Substitutions in a nanobody against a Pseudozobellia receiver domain

A lone arginine stood among the acidic side chains of this site, a largely helical surface on a response regulator receiver domain-containing protein from Pseudozobellia. The binder was a 116-residue nanobody, numbered here sequentially along its chain. Every structure and outcome below came from computational prediction of the interface, with nothing measured.

Target: MRELLTDICIIDDDAISVFGLKRGLKKLYPSKDLDPVVFENGLDALEDFEQRRRDGQKLPTIIFIDLNMPVLGGWEFMDEFSNSHPSKETWPEIFIMSSSINPDDHEKARFYGLEGHYLTKPVNKETLEKVLPKAGRP

Starting nanobody: EVQLVESGGGLVQAGGSLGLSCSASGLTGRIVFMGWYRQAPGKQREFVARILSGGSTKYADTVKGRFTISRDNAKNTVYLQMNSLKPEDTAVYYCSSYVLRSGEYWGQGTLVTVSS

In silico complex, binder last:
């Protein structure tokens, strides 16, 4: 069983958002050598996951995904990912990132079983502290 | 080689309906989505609708409520039902598909002409 922060995937086209998330993770786990892989849209992530499958490699342990992205947005990614991986017990831990407090997005998160995994941007150390494990923190 | 073949284009009066279809063959991977774009003379190609393999759909605001996209996964075919057609819908309609690990593919297009 892999530790949650072993294989981190960030799917977000906003470089400022990605930088802030990486910084928040580093602040929360300063002794860990975290090296998230970053995709700028959901389609590039799906391509990577299919390549992993063909190579006999595992999915990421955790995914942070933004809702508003070019090419394939966050909910479109979730639709395709859930269809391709119907057994939720095999999923990475998935967190939704959004600037919006839109009730429709919260209902969609609940549909995928991600109600407690909805993060309001900006995602910083304080946000992550509420949802990530205490192990490995100062 | 992946090939997309559209059919169903033609001439129709304003207020009428027309159905388009597009079949994919030669697949080298899983289709992520199929969809429709259109291009009127002198204009840029614009998005019309797309459908993911899981069934989620997306429509351009200009066609929402009038057009319906659907697919038959067994036949690798996408359909576009166009109702309440307007002269502004006159365009060449292109089928598109993204095939995982292979990329994006386009059909040759089918002309839809809506006359008043």
């Amino acid at each position: 069983m892999r530790e949650l922060l072993t294989d981190i995937c960030i799917i977000d086209d906003d470089a400022i958002s990605v930088f802030g998330l990486k910084r928040g993770l580093k602040k929360l786990y300063p002794s860990k050598d975290l090296d998230p892989v970053v995709f700028e849209n959901g389609l590039d992530a799906l391509e990577d996951f299919e390549q992993r499958r063909r190579d006999g490699q595992k999915l990421p342990t955790i995914i942070f995904i933004d809702l508003n992205m070019p090419v394939l947005g966050g909910w479109e990614f979730m639709d395709e990912f859930s269809n391709s991986h119907p057994s939720k017990e095999t999923w990475p831990e998935i967190f939704i990132m959004s600037s919006s407090i839109n009730p429709d997005d919260h209902e969609k998160a609940r549909f995928y079983g991600l109600e407690g995994h909805y993060l309001t941007k900006p995602v910083n150390k304080e946000t992550l502290e509420k949802v990530l494990p205490k192990a490995g923190r100062p | 080689e992946v090939q997309l073949v559209e059919s169903g284009g033609g001439l129709v009066q304003a207020g009428g309906s027309l159905g388009l279809s597009c079949s994919a063959s030669g697949l080298t991977g899983r289709i992520v989505f199929m969809g429709w774009y259109r291009q009127a003379p002198g204009k840029q190609r614009e998005f019309v609708a797309r459908i993911l393999s899981g069934g989620s759909t997306k429509y351009a605001d200009t066609v929402k409520g009038r057009f319906t996209i659907s697919r038959d996964n067994a036949k690798n075919t996408v359909y576009l039902q166009m109702n309440s057609l307007k002269p502004e819908d006159t365009a060449v309609y292109y089928c598109s598909s993204y095939v995982l690990r292979s990329g994006e593919y386009w059909g040759q297009g089918t002309l839809v002409t809506v006359s008043s």

Step 1. L100Q replaced a CDR3 leucine that lay against target L46, E47 and E50. In the modelled complex, it was an affinity-reducing change, and the starting design stayed. Glutamine gave no reliable pose, but its amide probably suited this patch less well than a hydrocarbon did.

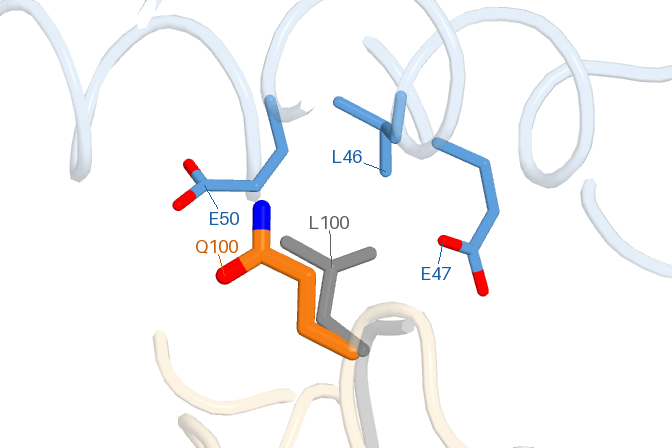
L100Q overlaid on the earlier pose near L46, E47 and E50, with the old side chain gray, the new one orange and target residues blue. Here and below, any dashes link polar atoms that lie close in one sampled model; only those that persist from model to model count as bonds in the text.

Step 2. L100F put an aromatic ring in place of the same leucine. Computationally, this variant bound less favorably than the starting design, and its placement was uncertain. I inferred that shape mattered as well as hydrophobicity.

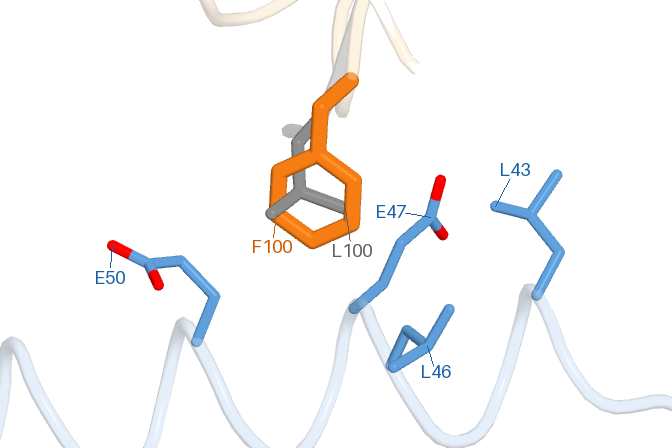
L100F with target L43, L46, E47 and E50.

Step 3. G54F added a ring in CDR2, where glycine only grazed target D79, E80 and N83. I read the prediction as a loss for binding. No dependable pose emerged, perhaps because the ring needed more room than the helix allowed.

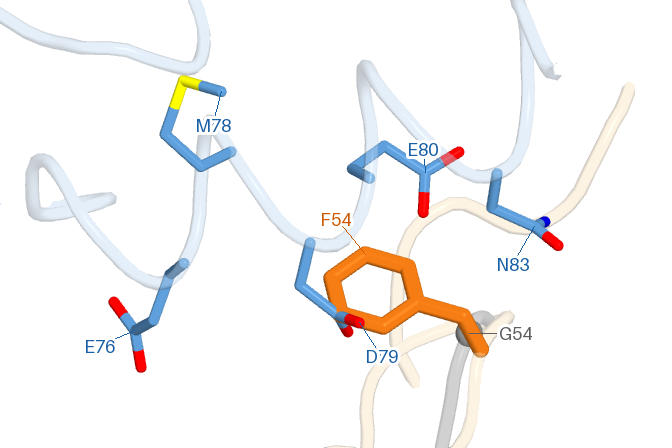
G54F overlaid on the earlier pose near target E76, M78, D79, E80 and N83.

Step 4. L100S shortened the side chain resting on target L46, E47 and E50. Predicted affinity fell. The complex could not be modelled with confidence, though serine presumably covered little of the surface that leucine had buried.

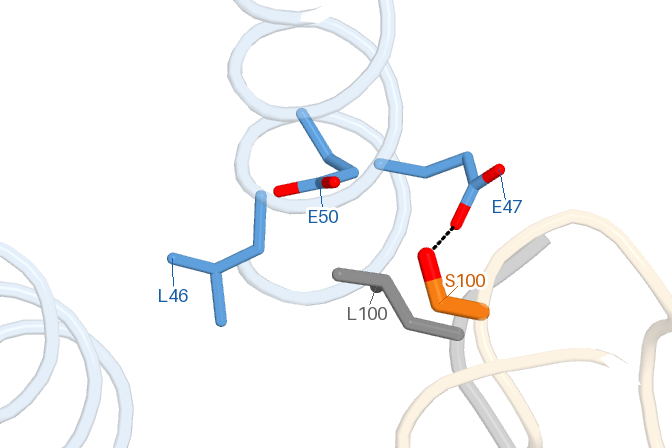
L100S with target L46, E47 and E50.

Step 5. S53H replaced a CDR2 serine that hydrogen-bonded to target E80. The variant was computed to bind less well than the starting design. Its pose was unresolved, and I suspected that the imidazole was too bulky.

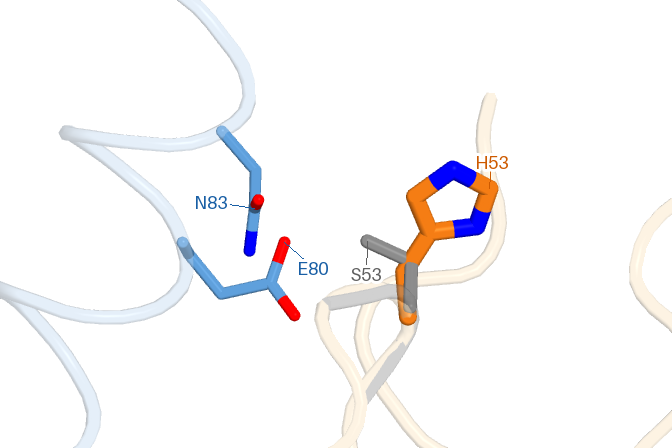
S53H with target E80 and N83.

Step 6. S56H changed a CDR2 serine that sat against target D79 and made hydrogen bonds to it, one through the backbone. To my eye, this was a predicted setback. There was no trustworthy pose to inspect, but a ring may have disturbed that close approach.

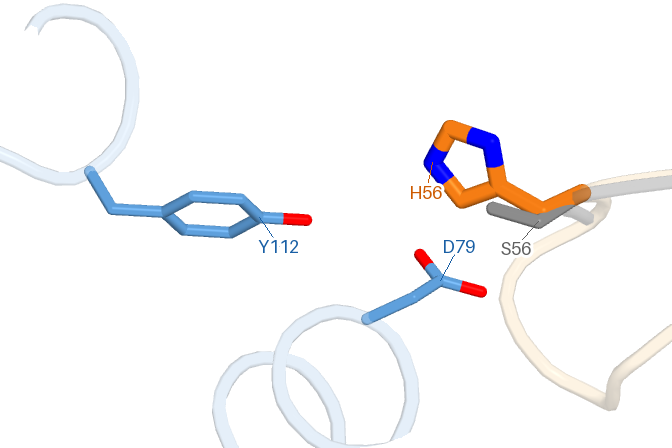
S56H overlaid on the earlier pose near target D79 and Y112.

Step 7. S53T added a methyl group to the serine bonded to target E80. In the model it enhanced affinity, giving the best design so far. Threonine lost the hydrogen bond and only brushed E80 and N83, so contacts did not explain the gain. Its branched side chain may have steadied the loop.

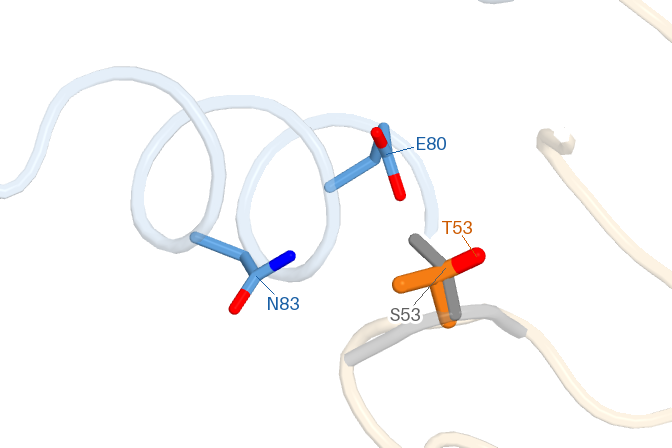
S53T with target E80 and N83.

Step 8. S102G removed a CDR3 side chain with no consistent target contact. Computationally, it bound comparably to the best design so far, and serine stayed. Glycine made no lasting contact either, as expected for a position outside the interface.

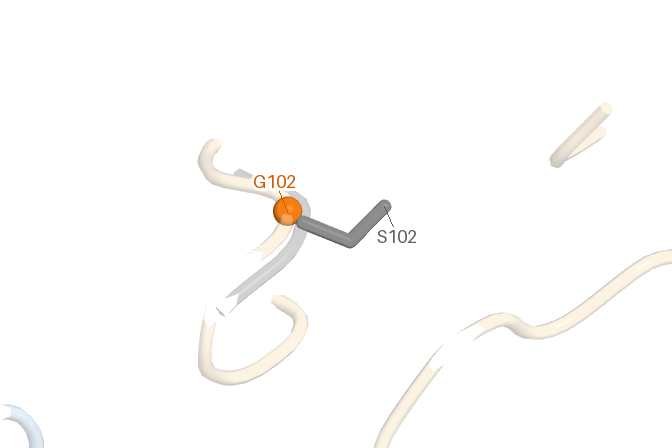
S102G, with no target residue near enough to draw.

Step 9. R30Y replaced a CDR1 arginine that, in the T53 design, formed salt bridges with target E50 and E80. I took the prediction as a gain for binding, and Y30 was carried forward. Tyrosine hydrogen-bonded to E80, including its backbone, and lay against E80, N83 and S84. Binder S56 gained packing and a hydrogen bond with target E76, while hydrogen bonds from binder R50 to the target V71 backbone, and from the binder G55 and S56 backbones to D79, disappeared. The benefit may have come from this wider resettling as much as from the ring.

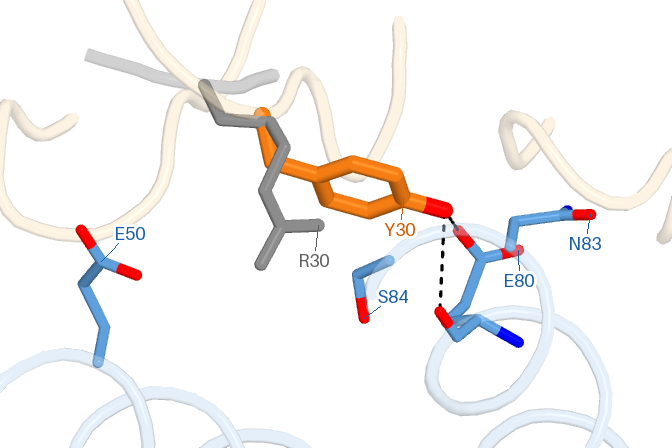
R30Y with target E50, E80, N83 and S84.

Step 10. Y30N exchanged that tyrosine, with its contacts to target E80, N83 and S84, for a small amide. It sharply reduced predicted affinity. No convincing pose remained, possibly because asparagine was too short to reach the helix.

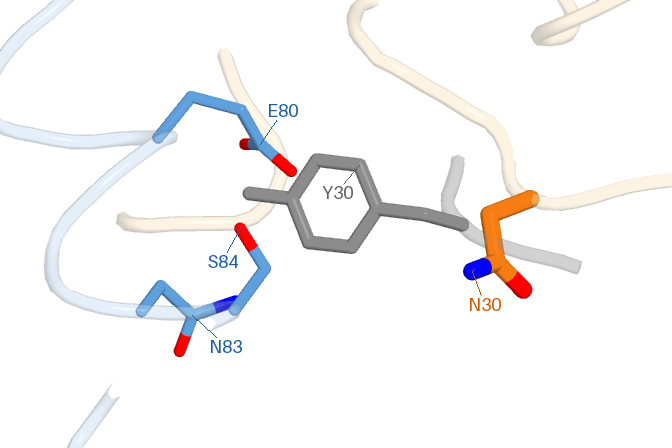
Y30N with target E80, N83 and S84.

Step 11. Y30M put a flexible, nonpolar chain in place of the tyrosine bonded to target E80. Computed binding was far weaker than for the best design so far, and the pose was unreliable. Methionine had length but no side-chain hydrogen-bond donor, suggesting that this position needed both.

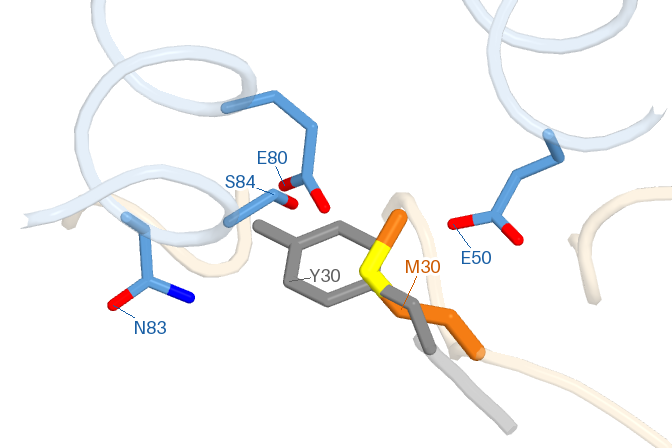
Y30M with target E50, E80, N83 and S84.

Step 12. I31R altered a CDR1 isoleucine that made only glancing contact with target E80. I saw a large predicted loss for binding. Without a credible pose, contacts offered no explanation, although isoleucine might have supported the loop itself.

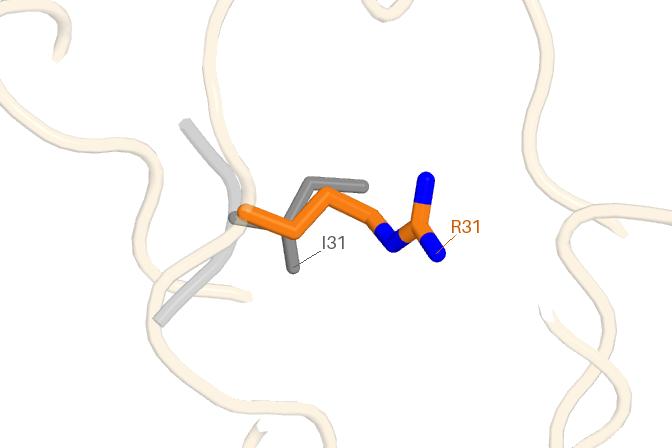
I31R overlaid on the earlier pose, with no target residue near enough to draw.

Step 13. T53A trimmed the threonine that skimmed target E80 and N83. The modelled effect was lower affinity, so T53 stayed. Alanine made a backbone hydrogen bond to E80, yet that was not enough. Threonine had now outperformed serine and alanine with little direct contact, consistent with a role in loop shape.

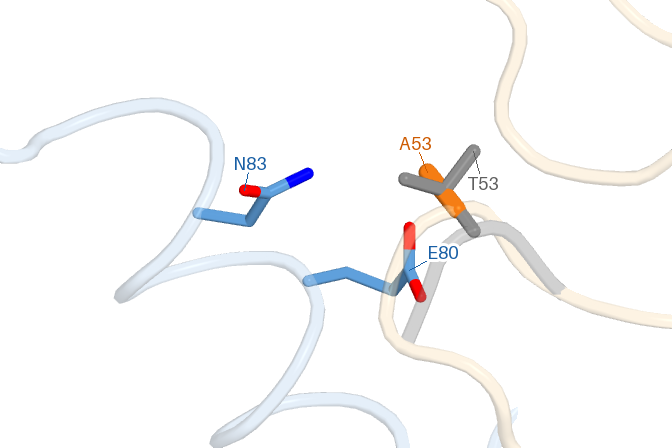
T53A with target E80 and N83.

Step 14. R101L replaced a CDR3 arginine that lay along target E50, Q51 and R54, hydrogen-bonding to Q51 and, through its backbone, to E47. Its positive charge sat close to that of R54. Computationally, the variant bound more favorably and became the best design so far. Leucine gave up the Q51 bond but kept the backbone bond and nestled against E47, E50, Q51 and R54. It probably relieved charge repulsion while still covering the hydrocarbon portions of those side chains.

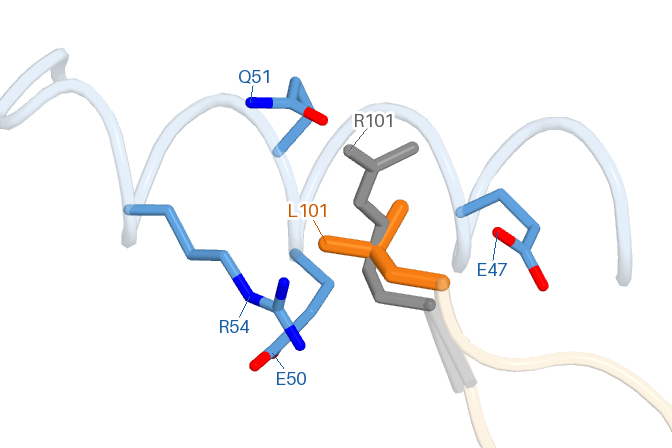
R101L with target E47, E50, Q51 and R54.

Step 15. G54A added a methyl to the glycine whose backbone by then hydrogen-bonded to target E80. I counted it a predicted gain, and A54 was kept. Alanine preserved that bond and rested on D79. Binder Y98 gained packing with target E47, while binder Y30 traded its packing on E80 and N83 for a hydrogen bond to N83. A methyl seemed to fit a space too tight for phenylalanine.

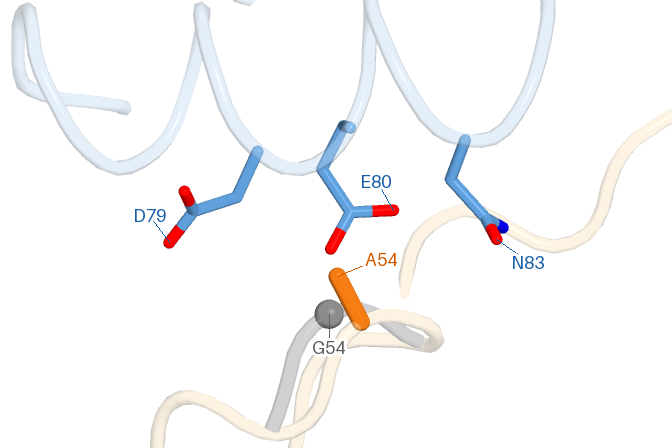
G54A with target D79, E80 and N83.

Step 16. Y30R restored arginine where tyrosine hydrogen-bonded to target E80 and N83 and leaned on S84. The change was affinity-neutral in the model, and Y30 stayed. Arginine scarcely reached S84, and binder S56 lost its hold on target E76, so contacts did not account for the tie. Tyrosine's earlier advantage apparently depended on the surrounding sequence.

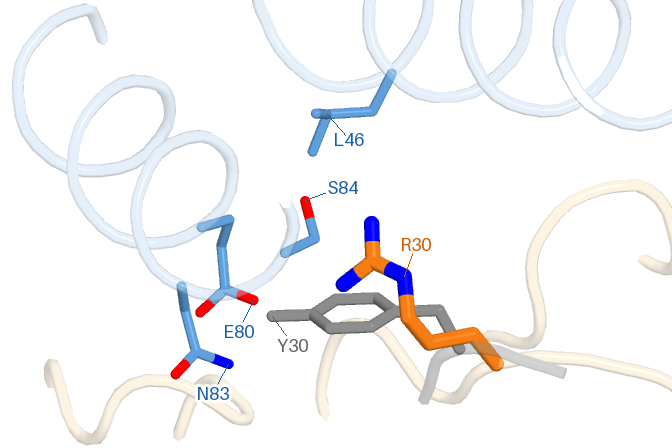
Y30R with target L46, E80, N83 and S84.

Step 17. L100N put an amide in place of the leucine covering target L46, E47 and E50. The variant was computed to bind far less favorably than the best design so far. Asparagine hydrogen-bonded to the L46 and E47 backbones but packed only against E47, and binder L101 lost its backbone bond to E47. The new bonds seemed a poor exchange for leucine's fit.

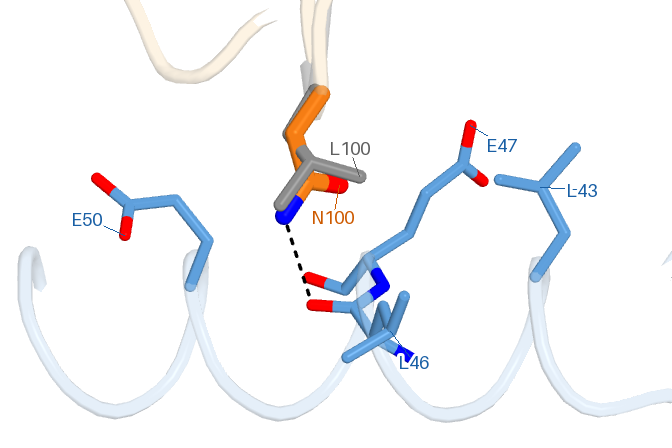
L100N with target L43, L46, E47 and E50.

Step 18. A54N enlarged the alanine that touched target D79 and bonded to E80 through its backbone. As I read it, this was a heavy predicted loss, and alanine stayed. Asparagine packed against D79 and hydrogen-bonded to it, but the E80 bond vanished, as did the contacts of binder S56 with target E76. The larger side chain probably displaced CDR2.

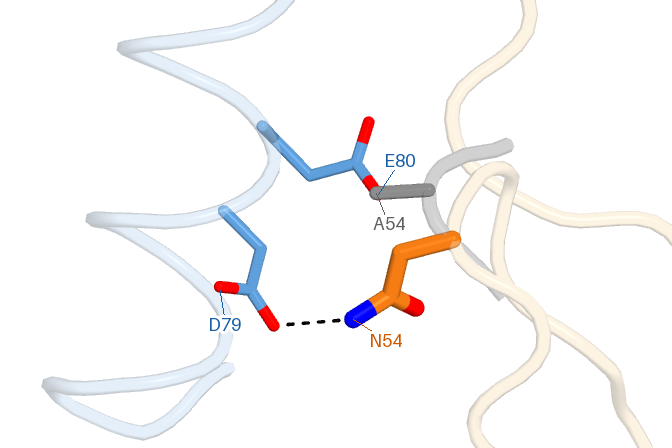
A54N with target D79 and E80.

The best design overall came from step 15 and carried R30Y, S53T, G54A and R101L. Its modelled interface was confident, and it was predicted to bind far better than the start.

Final nanobody: EVQLVESGGGLVQAGGSLGLSCSASGLTGYIVFMGWYRQAPGKQREFVARILTAGSTKYADTVKGRFTISRDNAKNTVYLQMNSLKPEDTAVYYCSSYVLLSGEYWGQGTLVTVSS

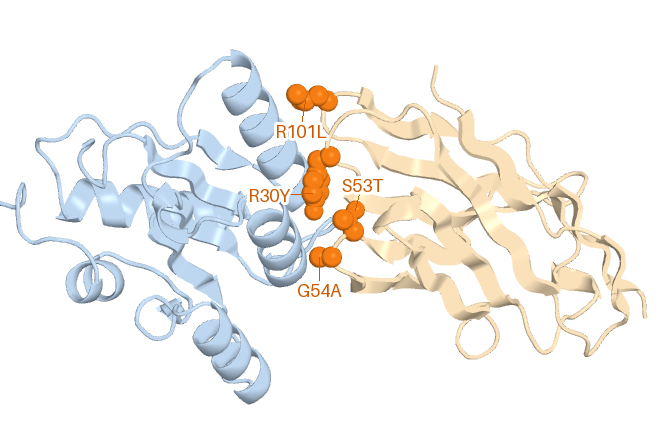
The final complex, with the target pale blue, the binder pale orange and side chains that differ from the start as orange spheres.

Along the target helix from L43 to R54, the predictions favored leucine at binder position 100, covering L46, E47 and E50, and an uncharged leucine at 101 beside R54. Binder V32 and Y98 covered target L43, with Y98 also bonding to E47, though neither was varied.

Along the helix from E76 to S84, they favored threonine at binder position 53 and alanine at 54, with serine retained at 56. Position 30 appeared to need a long hydrogen-bond donor, with tyrosine and arginine level in the final background. Binder R50, paired with target E76, and binder L52, against L72, E76 and E80, completed the interface but went untested.

The predictions argued against polar or aromatic residues at binder position 100, positive charge at 101, anything bulkier than alanine at 54, histidine at 53 or 56, asparagine or methionine at 30, and arginine at 31. Acidic as this site was, they generally favored close fit over extra charge or hydrogen bonds.